# Redesigning a nanobody against a YdhG-like protein

The target is a YdhG-like domain-containing protein from Hahellaceae.

Target sequence: MTTERIETLLNDIRSLNEEHFAIADKLRQLALAANPDVAEEVKYGGILFSIAGSPFCGIFSYAKHVSIEFSHGATLPDAECSLAGNGKYRRHLKLHTVEDIESKRVESFIALVSRLVNPLS

Starting nanobody: QVQLVESGGGLVQAGGSLRLSCGASGTIVSLLAVGWYRQASGKQRELVASITSLGITSYADSVKGRFTISRDNAKNTVYLQMNSLKPEDTAVYYCKAVISSGSYTGHYWGQGTQVTVSS

Co-folded model of the target and the binder:
């Protein structure tokens, strides 16, 4: 049920933009790889990721880019000022190519925000 | 298809050690995040140790200082070194992994390996 909804969303993204699919698929792999108990669900037109019921990031494909949003992004170290957003908690990165995932250090941000919600230490 | 295989379980006296292994069988796959879980008879399955694709480890309080999770990416294998074993560590131990294989990524469970610690 949930897996079918994820696959349907990814297929829809691919049919509209193959680069956005490549970005979203890689981001999903990185989010799932952050913890063996990461749960994923389709919500708000994207994929939300949580550990033990606590969301930590989400992936959203828009017309011109794919965004990854971090639920507690405001607390992350960000020496290069890569994270965008002015809210109290949420921050995001806009990604236009698969290469942006590495160049904007997305895996490191995912690892940091997932640890904030991990019940193990 | 891809399967996780645990090995290394058995009977050991209290204070002893065992090393569990968790490996993926099948074609070329990547183990990403891996967790070791245990289930004692009549109890719920609990996560005792985890390791991410970046090598970040986490432990339940009940096993901290006694258990060490590690990975060998060349062998595509994750280990759980269990030292100073106690009778309350007796359980079936399972690995759960996030596995990337070609066009899909998903969660997989092993079938489990019994660990019995005698007093």
């Amino acid at each position: 049920m949930t897996t079918e909804r994820i696959e349907t969303l990814l297929n829809d993204i691919r049919s509209l933009n193959e680069e956005h699919f490549a970005i979203a698929d890689k981001l999903r792999q990185l989010a799932l790889a952050a913890n063996p108990d990461v749960a994923e669900e389709v919500k708000y037109g994207g994929i939300l990721f949580s550990i033990a019921g606590s969301p930590f990031c989400g992936i959203f494909s828009y017309a011109k880019h794919v965004s990854i949003e971090f639920s507690h992004g405001a607390t992350l170290p960000d020496a290069e000022c890569s994270l965008a957003g002015n809210g109290k908690y949420r921050r995001h990165l806009k990604l236009h190519t698969v290469e942006d995932i590495e160049s904007k250090r997305v895996e490191s941000f995912i690892a940091l925000v997932s640890r904030l919600v991990n019940p193990l230490s | 298809q891809v399967q996780l295989v645990e090995s290394g379980g058995g009977l050991v006296q209290a204070g002893g050690s065992l090393r569990l292994s968790c490996g993926a069988s099948g074609t070329i796959v990547s183990l990403l995040a891996v967790g070791w879980y245990r289930q004692a008879s009549g109890k719920q399955r609990e996560l005792v140790a985890s390791i991410t694709s970046l090598g970040i480890t986490s432990y339940a309080d009940s096993v901290k200082g006694r258990f060490t999770i590690s990975r060998d990416n060349a062998k595509n294998t994750v280990y759980l070194q269990m030292n100073s074993l106690k009778p309350e560590d007796t359980a079936v131990y399972y690995c759960k992994a996030v596995i990337s294989s070609g066009s899909y990524t998903g969660h997989y469970w092993g079938q489990g390996t019994q660990v019995t610690v005698s007093s």

Every structure and binding effect described here is computed rather than measured.

## Mutant 1: I56V

Problem: I56V shortens a side chain in the binder's CDR2 loop. The starting design has no reliably modelled placement on the target, so I56's contacts are unknown. Keep, cut, or indifferent?

Solution: Indifferent; predicted binding is flat. V56 makes no consistent contact, and the starting design remains the parent, the design on which the next mutant is built.

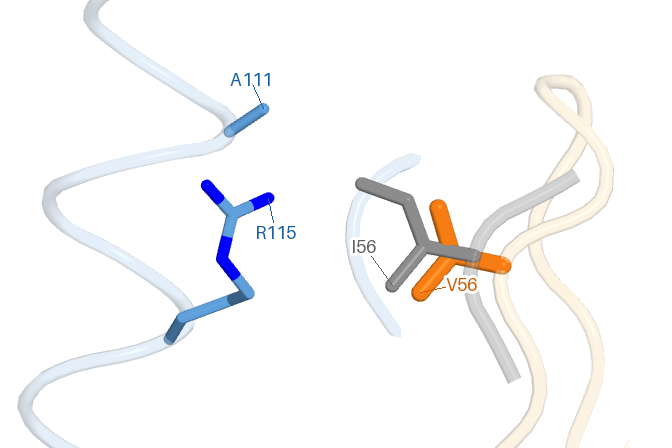
I56V near target A111 and R115, with the old side chain gray, the new one orange and target residues blue. Each close-up shows one of several predicted models, with close polar atoms joined by dashes; some don't hold up in repeat predictions, and the text doesn't count them.

## Mutant 2: T52K/V98M

Problem: T52K adds a positive charge to CDR2, and V98M lengthens a CDR3 side chain. Neither original residue has dependable contacts. How does the pair rate?

Solution: Harmful, the prediction says, so both are dropped. The binder still lacks a trustworthy pose, leaving no contacts to explain the decline.

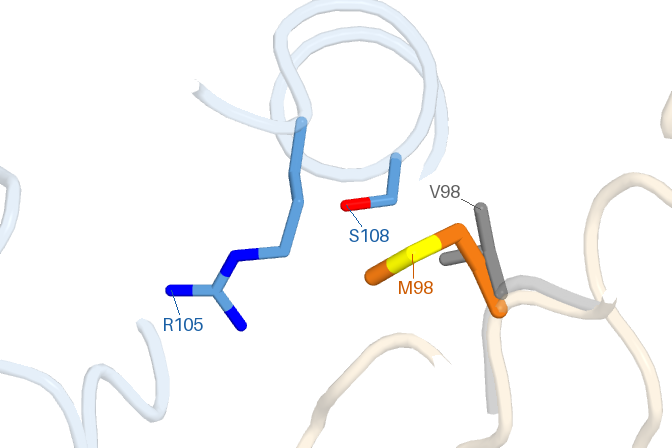
V98M with target R105 and S108, with the old binder superimposed on the new pose.

## Mutant 3: T52S

Problem: T52S removes one methyl group from the binder's T52, whose partners are still undefined. Does it compromise binding?

Solution: No, it is a large predicted improvement, and this mutant becomes the parent. The binder now adopts a definite pose, with S52 against target A34. A plausible reason is that serine lets CDR2 approach the target helix where threonine's extra methyl would crowd it.

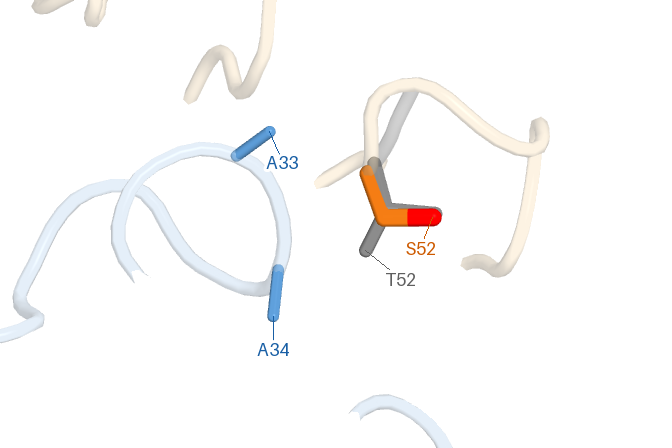
T52S beside target A33 and A34.

## Mutant 4: S58G

Problem: S58 in CDR2 hydrogen-bonds to target N118 and rests against target L120. Is binding impaired when S58G removes the side chain?

Solution: No, predicted binding is preserved. G58 only grazes target L120 and S121, suggesting that the serine's contacts contribute little. With nothing gained, the parent keeps S58.

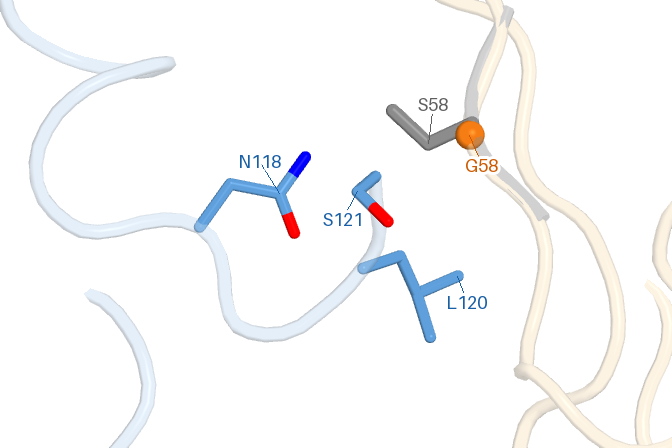
S58G with target N118, L120 and S121.

## Mutant 5: S52Y

Problem: S52Y puts an aromatic ring where the binder's serine meets target A34. Is this better, worse, or the same as the parent?

Solution: Far worse, by prediction, and S52 stays. The mutant has no reliable pose, which fits the idea that this spot has room for only a small side chain.

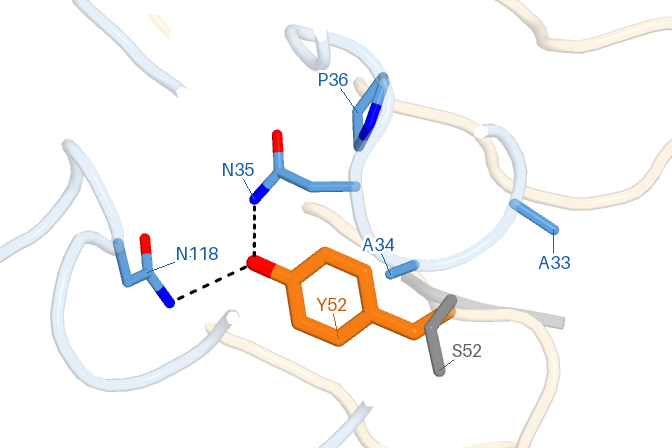
S52Y with target A33, A34, N35, P36 and N118.

## Mutant 6: L32I

Problem: The binder's L32, in CDR1, lies against target A33. Does swapping it for its isomer through L32I weaken binding?

Solution: Yes, predicted binding falls sharply, and leucine is retained. The pose becomes uncertain. Isoleucine is similarly hydrophobic but branches closer to the backbone, so shape probably matters here.

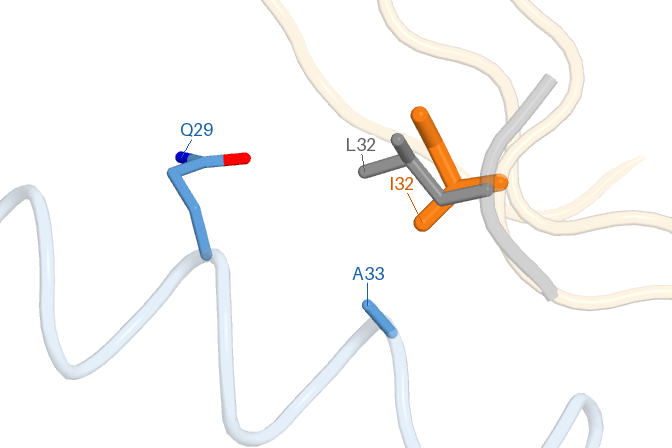
Binder L32I near target Q29 and A33.

## Mutant 7: Y59L

Problem: Y59 in CDR2 only brushes target L120 and S121. What is the call on Y59L: keep, cut, or indifferent?

Solution: Cut; predicted binding worsens. L59 brushes the same residues, so the contacts do not explain the loss. The ring may help support the binder's own structure.

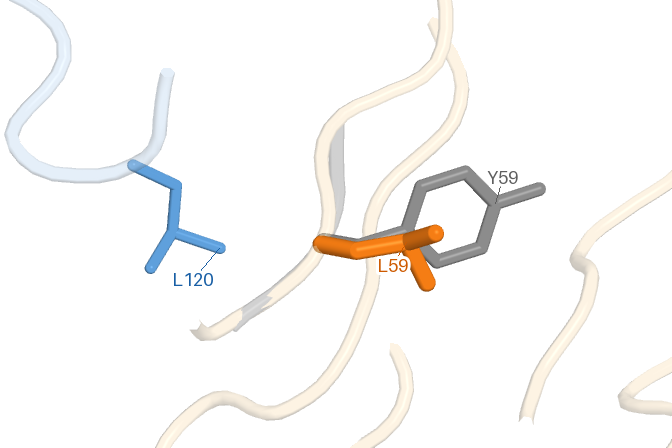
Y59L beside target L120.

## Mutant 8: S53N/V98W

Problem: S53 in CDR2 shares a backbone-to-backbone hydrogen bond with target A33, while V98 in CDR3 touches target L32. How does enlarging both through S53N/V98W rate?

Solution: Beneficial, by prediction, and both join the parent. N53 keeps the backbone bond and also packs against target A33. W98 spans target L32, P36 and E40 and hydrogen-bonds to the backbone of target V38.

Elsewhere, binder T105 trades a backbone hydrogen bond to target R28 for packing against it and a hydrogen bond to target Q29. Binder K96 loses its bond to the target's P36 backbone. Tryptophan's broad ring and NH donor plausibly suit this patch, but neither substitution is tested alone.

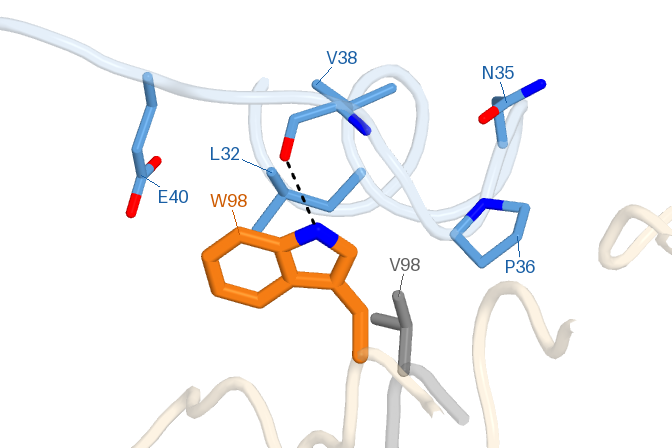
V98W with target L32, N35, P36, V38 and E40.

## Mutant 9: I28F

Problem: I28 in CDR1 makes no lasting contact with the target. Does the bulkier I28F compromise binding?

Solution: No, it is predicted to match the parent, which stays unchanged. F28 finds no steady partner either, probably because it sits too far from the interface.

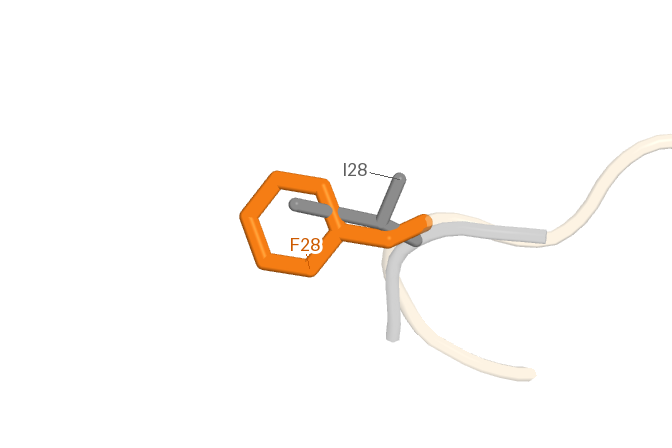
I28F, with no target residue close enough to draw.

## Mutant 10: L32D

Problem: In the current parent, binder L32 touches the target's L32 and A33. Is binding impaired by the negative charge of L32D?

Solution: Yes, severely in the prediction, so it is discarded. D32 touches only target A33. Binder W98 gains contact with target A33 but loses target P36, V38 and E40, while binder K96 regains its bond to the P36 backbone. A carboxylate likely suits this nonpolar patch poorly and unsettles the tryptophan too.

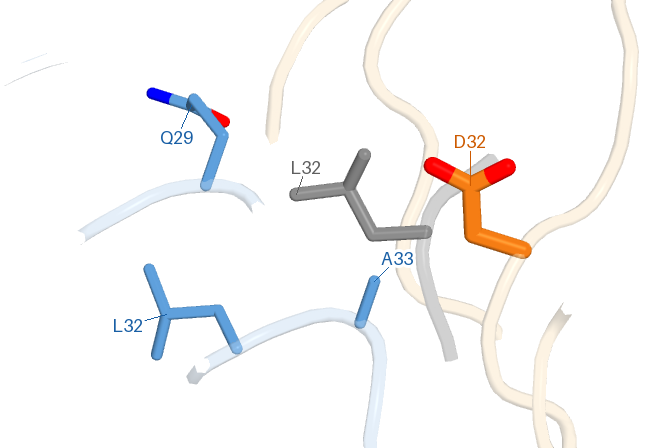
Binder L32D with target Q29, L32 and A33.

## Mutant 11: I56Q

Problem: I56 in CDR2 now skims target A111 and R115. Is the polar I56Q mutant better, worse, or the same?

Solution: The same, as computed, so I56 stays. Q56 settles against target R115 without evident benefit. Together with I56V, this suggests a tolerant position at the rim.

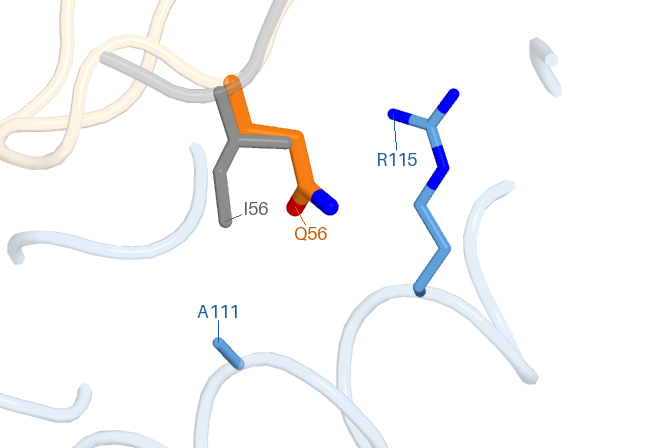
I56Q near target A111 and R115.

## Mutant 12: S52I

Problem: Binder S52 still sits against target A34. Does the larger, hydrophobic side chain of S52I weaken binding?

Solution: Yes, by a wide predicted margin, and the parent stands. I52 still touches target A34, but binder N53 loses its backbone bond and packing with target A33, and binder S58 loses its bond to target N118. The branched side chain appears to wedge CDR2 away.

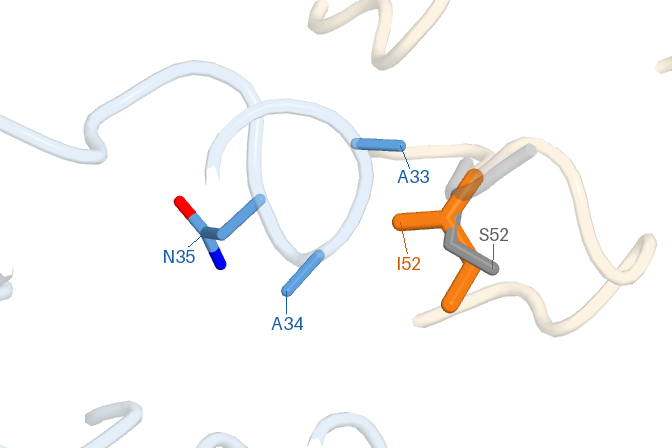
S52I with target A33, A34 and N35.

## Mutant 13: S100R

Problem: S100 in CDR3 hydrogen-bonds to target Q29. S100R introduces a long, positive side chain. Keep, cut, or indifferent?

Solution: Keep; predicted binding improves, making this the new parent. R100 forms a salt bridge with target D25 and lies against target Q29. These contacts apparently outweigh both the nearby positive charge of target R28 and the loss of binder T105's packing against that residue.

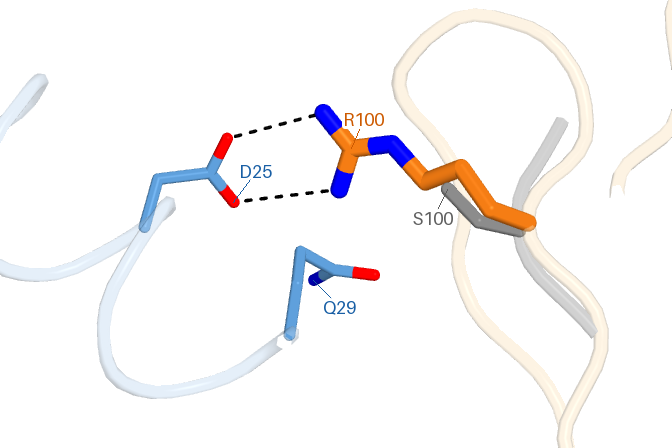
S100R with target D25 and Q29.

## Mutant 14: S58D

Problem: Binder S58 hydrogen-bonds to target N118 and touches target L120. How does the acidic substitution S58D rate?

Solution: Neutral, as modelled, and it is not carried forward. D58 keeps both contacts and adds a salt bridge to target R115. The attraction may only repay the cost of pulling water away from the charges.

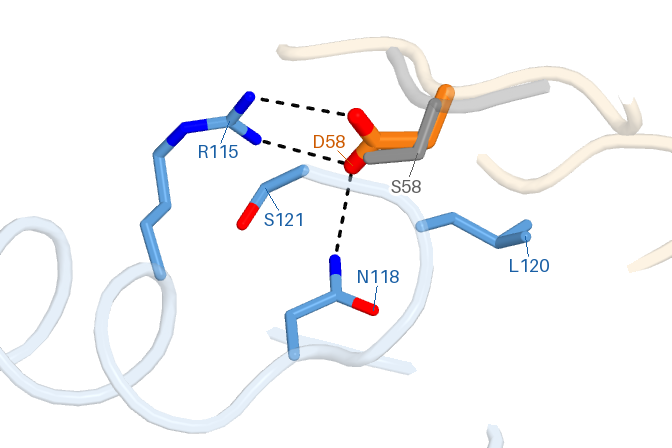
S58D with target R115, N118, L120 and S121.

## Mutant 15: S52I

Problem: With R100 now in the parent, binder S52 still contacts target A34. Does S52I compromise binding in this background?

Solution: Yes, the predicted loss is again large, and serine stays. I52 touches target A34, but binder N53 again lets go of target A33, and binder S58 loses its bond to target N118. A salt bridge in CDR3 seemingly cannot offset crowding in CDR2.

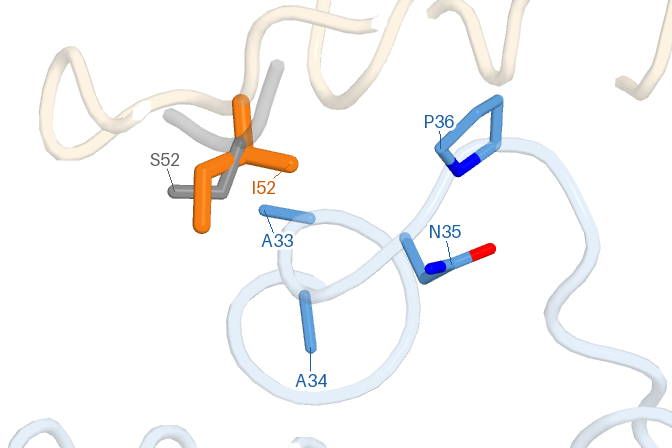
S52I with target A33, A34, N35 and P36.

## Mutant 16: L32W/Y104N

Problem: Binder L32 touches target A33, and Y104 in CDR3 lies against the target's helical T3 and E7. Is binding impaired by L32W/Y104N?

Solution: Yes, predicted binding is badly impaired, and neither substitution is kept. No dependable pose remains. Tryptophan may be too bulky, or asparagine too small to replace the ring, but their effects cannot be separated.

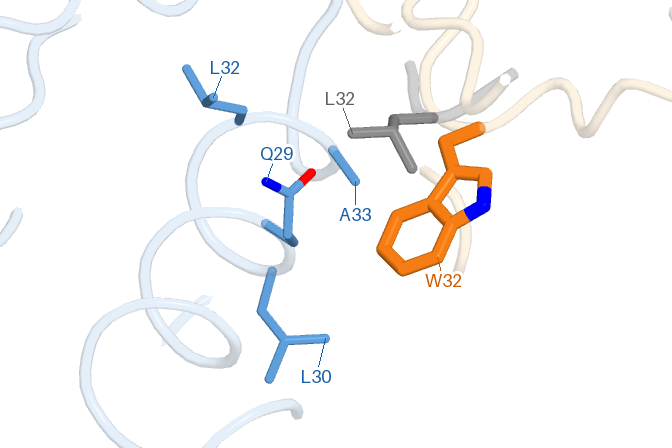
Binder L32W with target Q29, L30, L32 and A33.

## Mutant 17: S58M/Y104S

Problem: Binder S58 contacts target N118 and L120, while binder Y104 covers target T3 and E7. Is S58M/Y104S better, worse, or the same?

Solution: Worse, by prediction, so the parent is unchanged. M58 lies against target R115 and N118 without the hydrogen bond, and S104 scarcely reaches target E7. Since position 58 tolerates glycine and aspartate, the missing ring is a reasonable suspect, though methionine could also contribute.

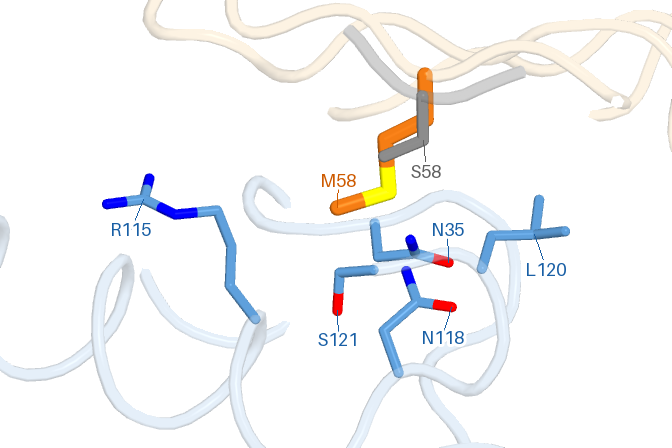
S58M with target N35, R115, N118, L120 and S121.

## Mutant 18: W98Q/R100Y

Problem: Binder W98 contacts target L32, P36, V38 and E40. Binder R100 pairs with target D25 and touches Q29, close to R28. Does W98Q/R100Y weaken binding?

Solution: Yes, the computed loss is large, and both are rejected. Q98 retains only target L32. Y100 hydrogen-bonds to the side chain and backbone of target D25 and packs against target D25, R28, Q29 and L32. These contacts apparently cannot replace the tryptophan and salt bridge together, although each substitution's share is unknown.

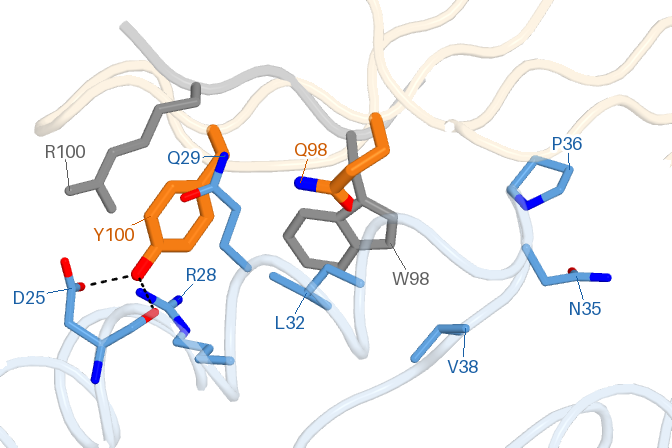
W98Q/R100Y with target D25, R28, Q29, L32, N35, P36 and V38.

## Mutant 19: G35Q

Problem: G35 in the binder's CDR1 makes only glancing contact with target P36. G35Q gives it a long, polar side chain. Keep, cut, or indifferent?

Solution: Cut; predicted binding is far worse. The binder can no longer be placed reliably. Glycine probably leaves space that the target's P36 loop needs.

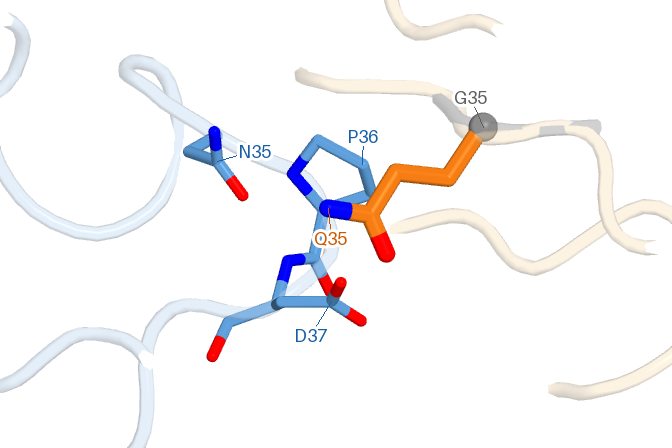
G35Q with target N35, P36 and D37, with the mutant superimposed on the parent's pose.

## The final design: T52S/S53N/V98W/S100R

The best design overall is mutant 13, which carries T52S/S53N/V98W/S100R. It is predicted to bind far better than the starting nanobody, with a confidently modelled interface.

Final sequence: QVQLVESGGGLVQAGGSLRLSCGASGTIVSLLAVGWYRQASGKQRELVASISNLGITSYADSVKGRFTISRDNAKNTVYLQMNSLKPEDTAVYYCKAWIRSGSYTGHYWGQGTQVTVSS

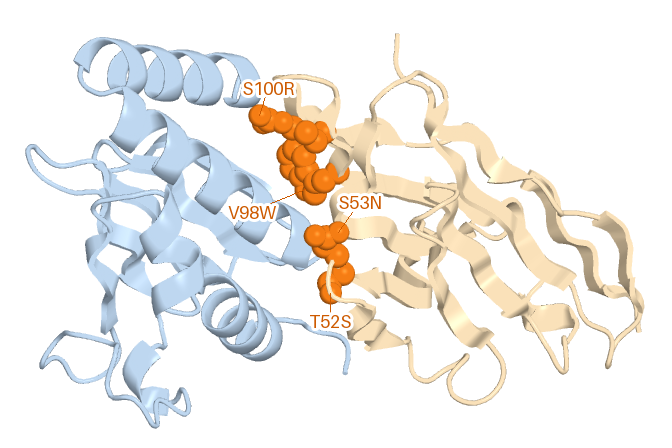
The final complex, with the target pale blue, the binder pale orange and the side chains changed by T52S/S53N/V98W/S100R as orange spheres.

## What this target wants from a binder

The predictions favor a close fit to the target's helix from D25 to A34 and the loop that follows. On the binder, that means a small serine at 52 against target A34, a backbone hydrogen bond from 53 to target A33, leucine at 32 and glycine at 35.

In CDR3, they favor tryptophan at 98 across target L32, P36 and E40, a gain seen together with N53. They also favor arginine at 100 reaching target D25, and probably an aromatic ring at 104. Binder Y37 and K96 make polar contacts with target D37, though no mutant tests them.

Binder positions 28, 56 and 58 accept the single substitutions tried without predicted gain, even when a salt bridge forms. The predictions argue against larger or branched side chains at 52, isoleucine or aspartate at 32, leucine at 59, filling the space at 35, and replacing W98 and R100 together.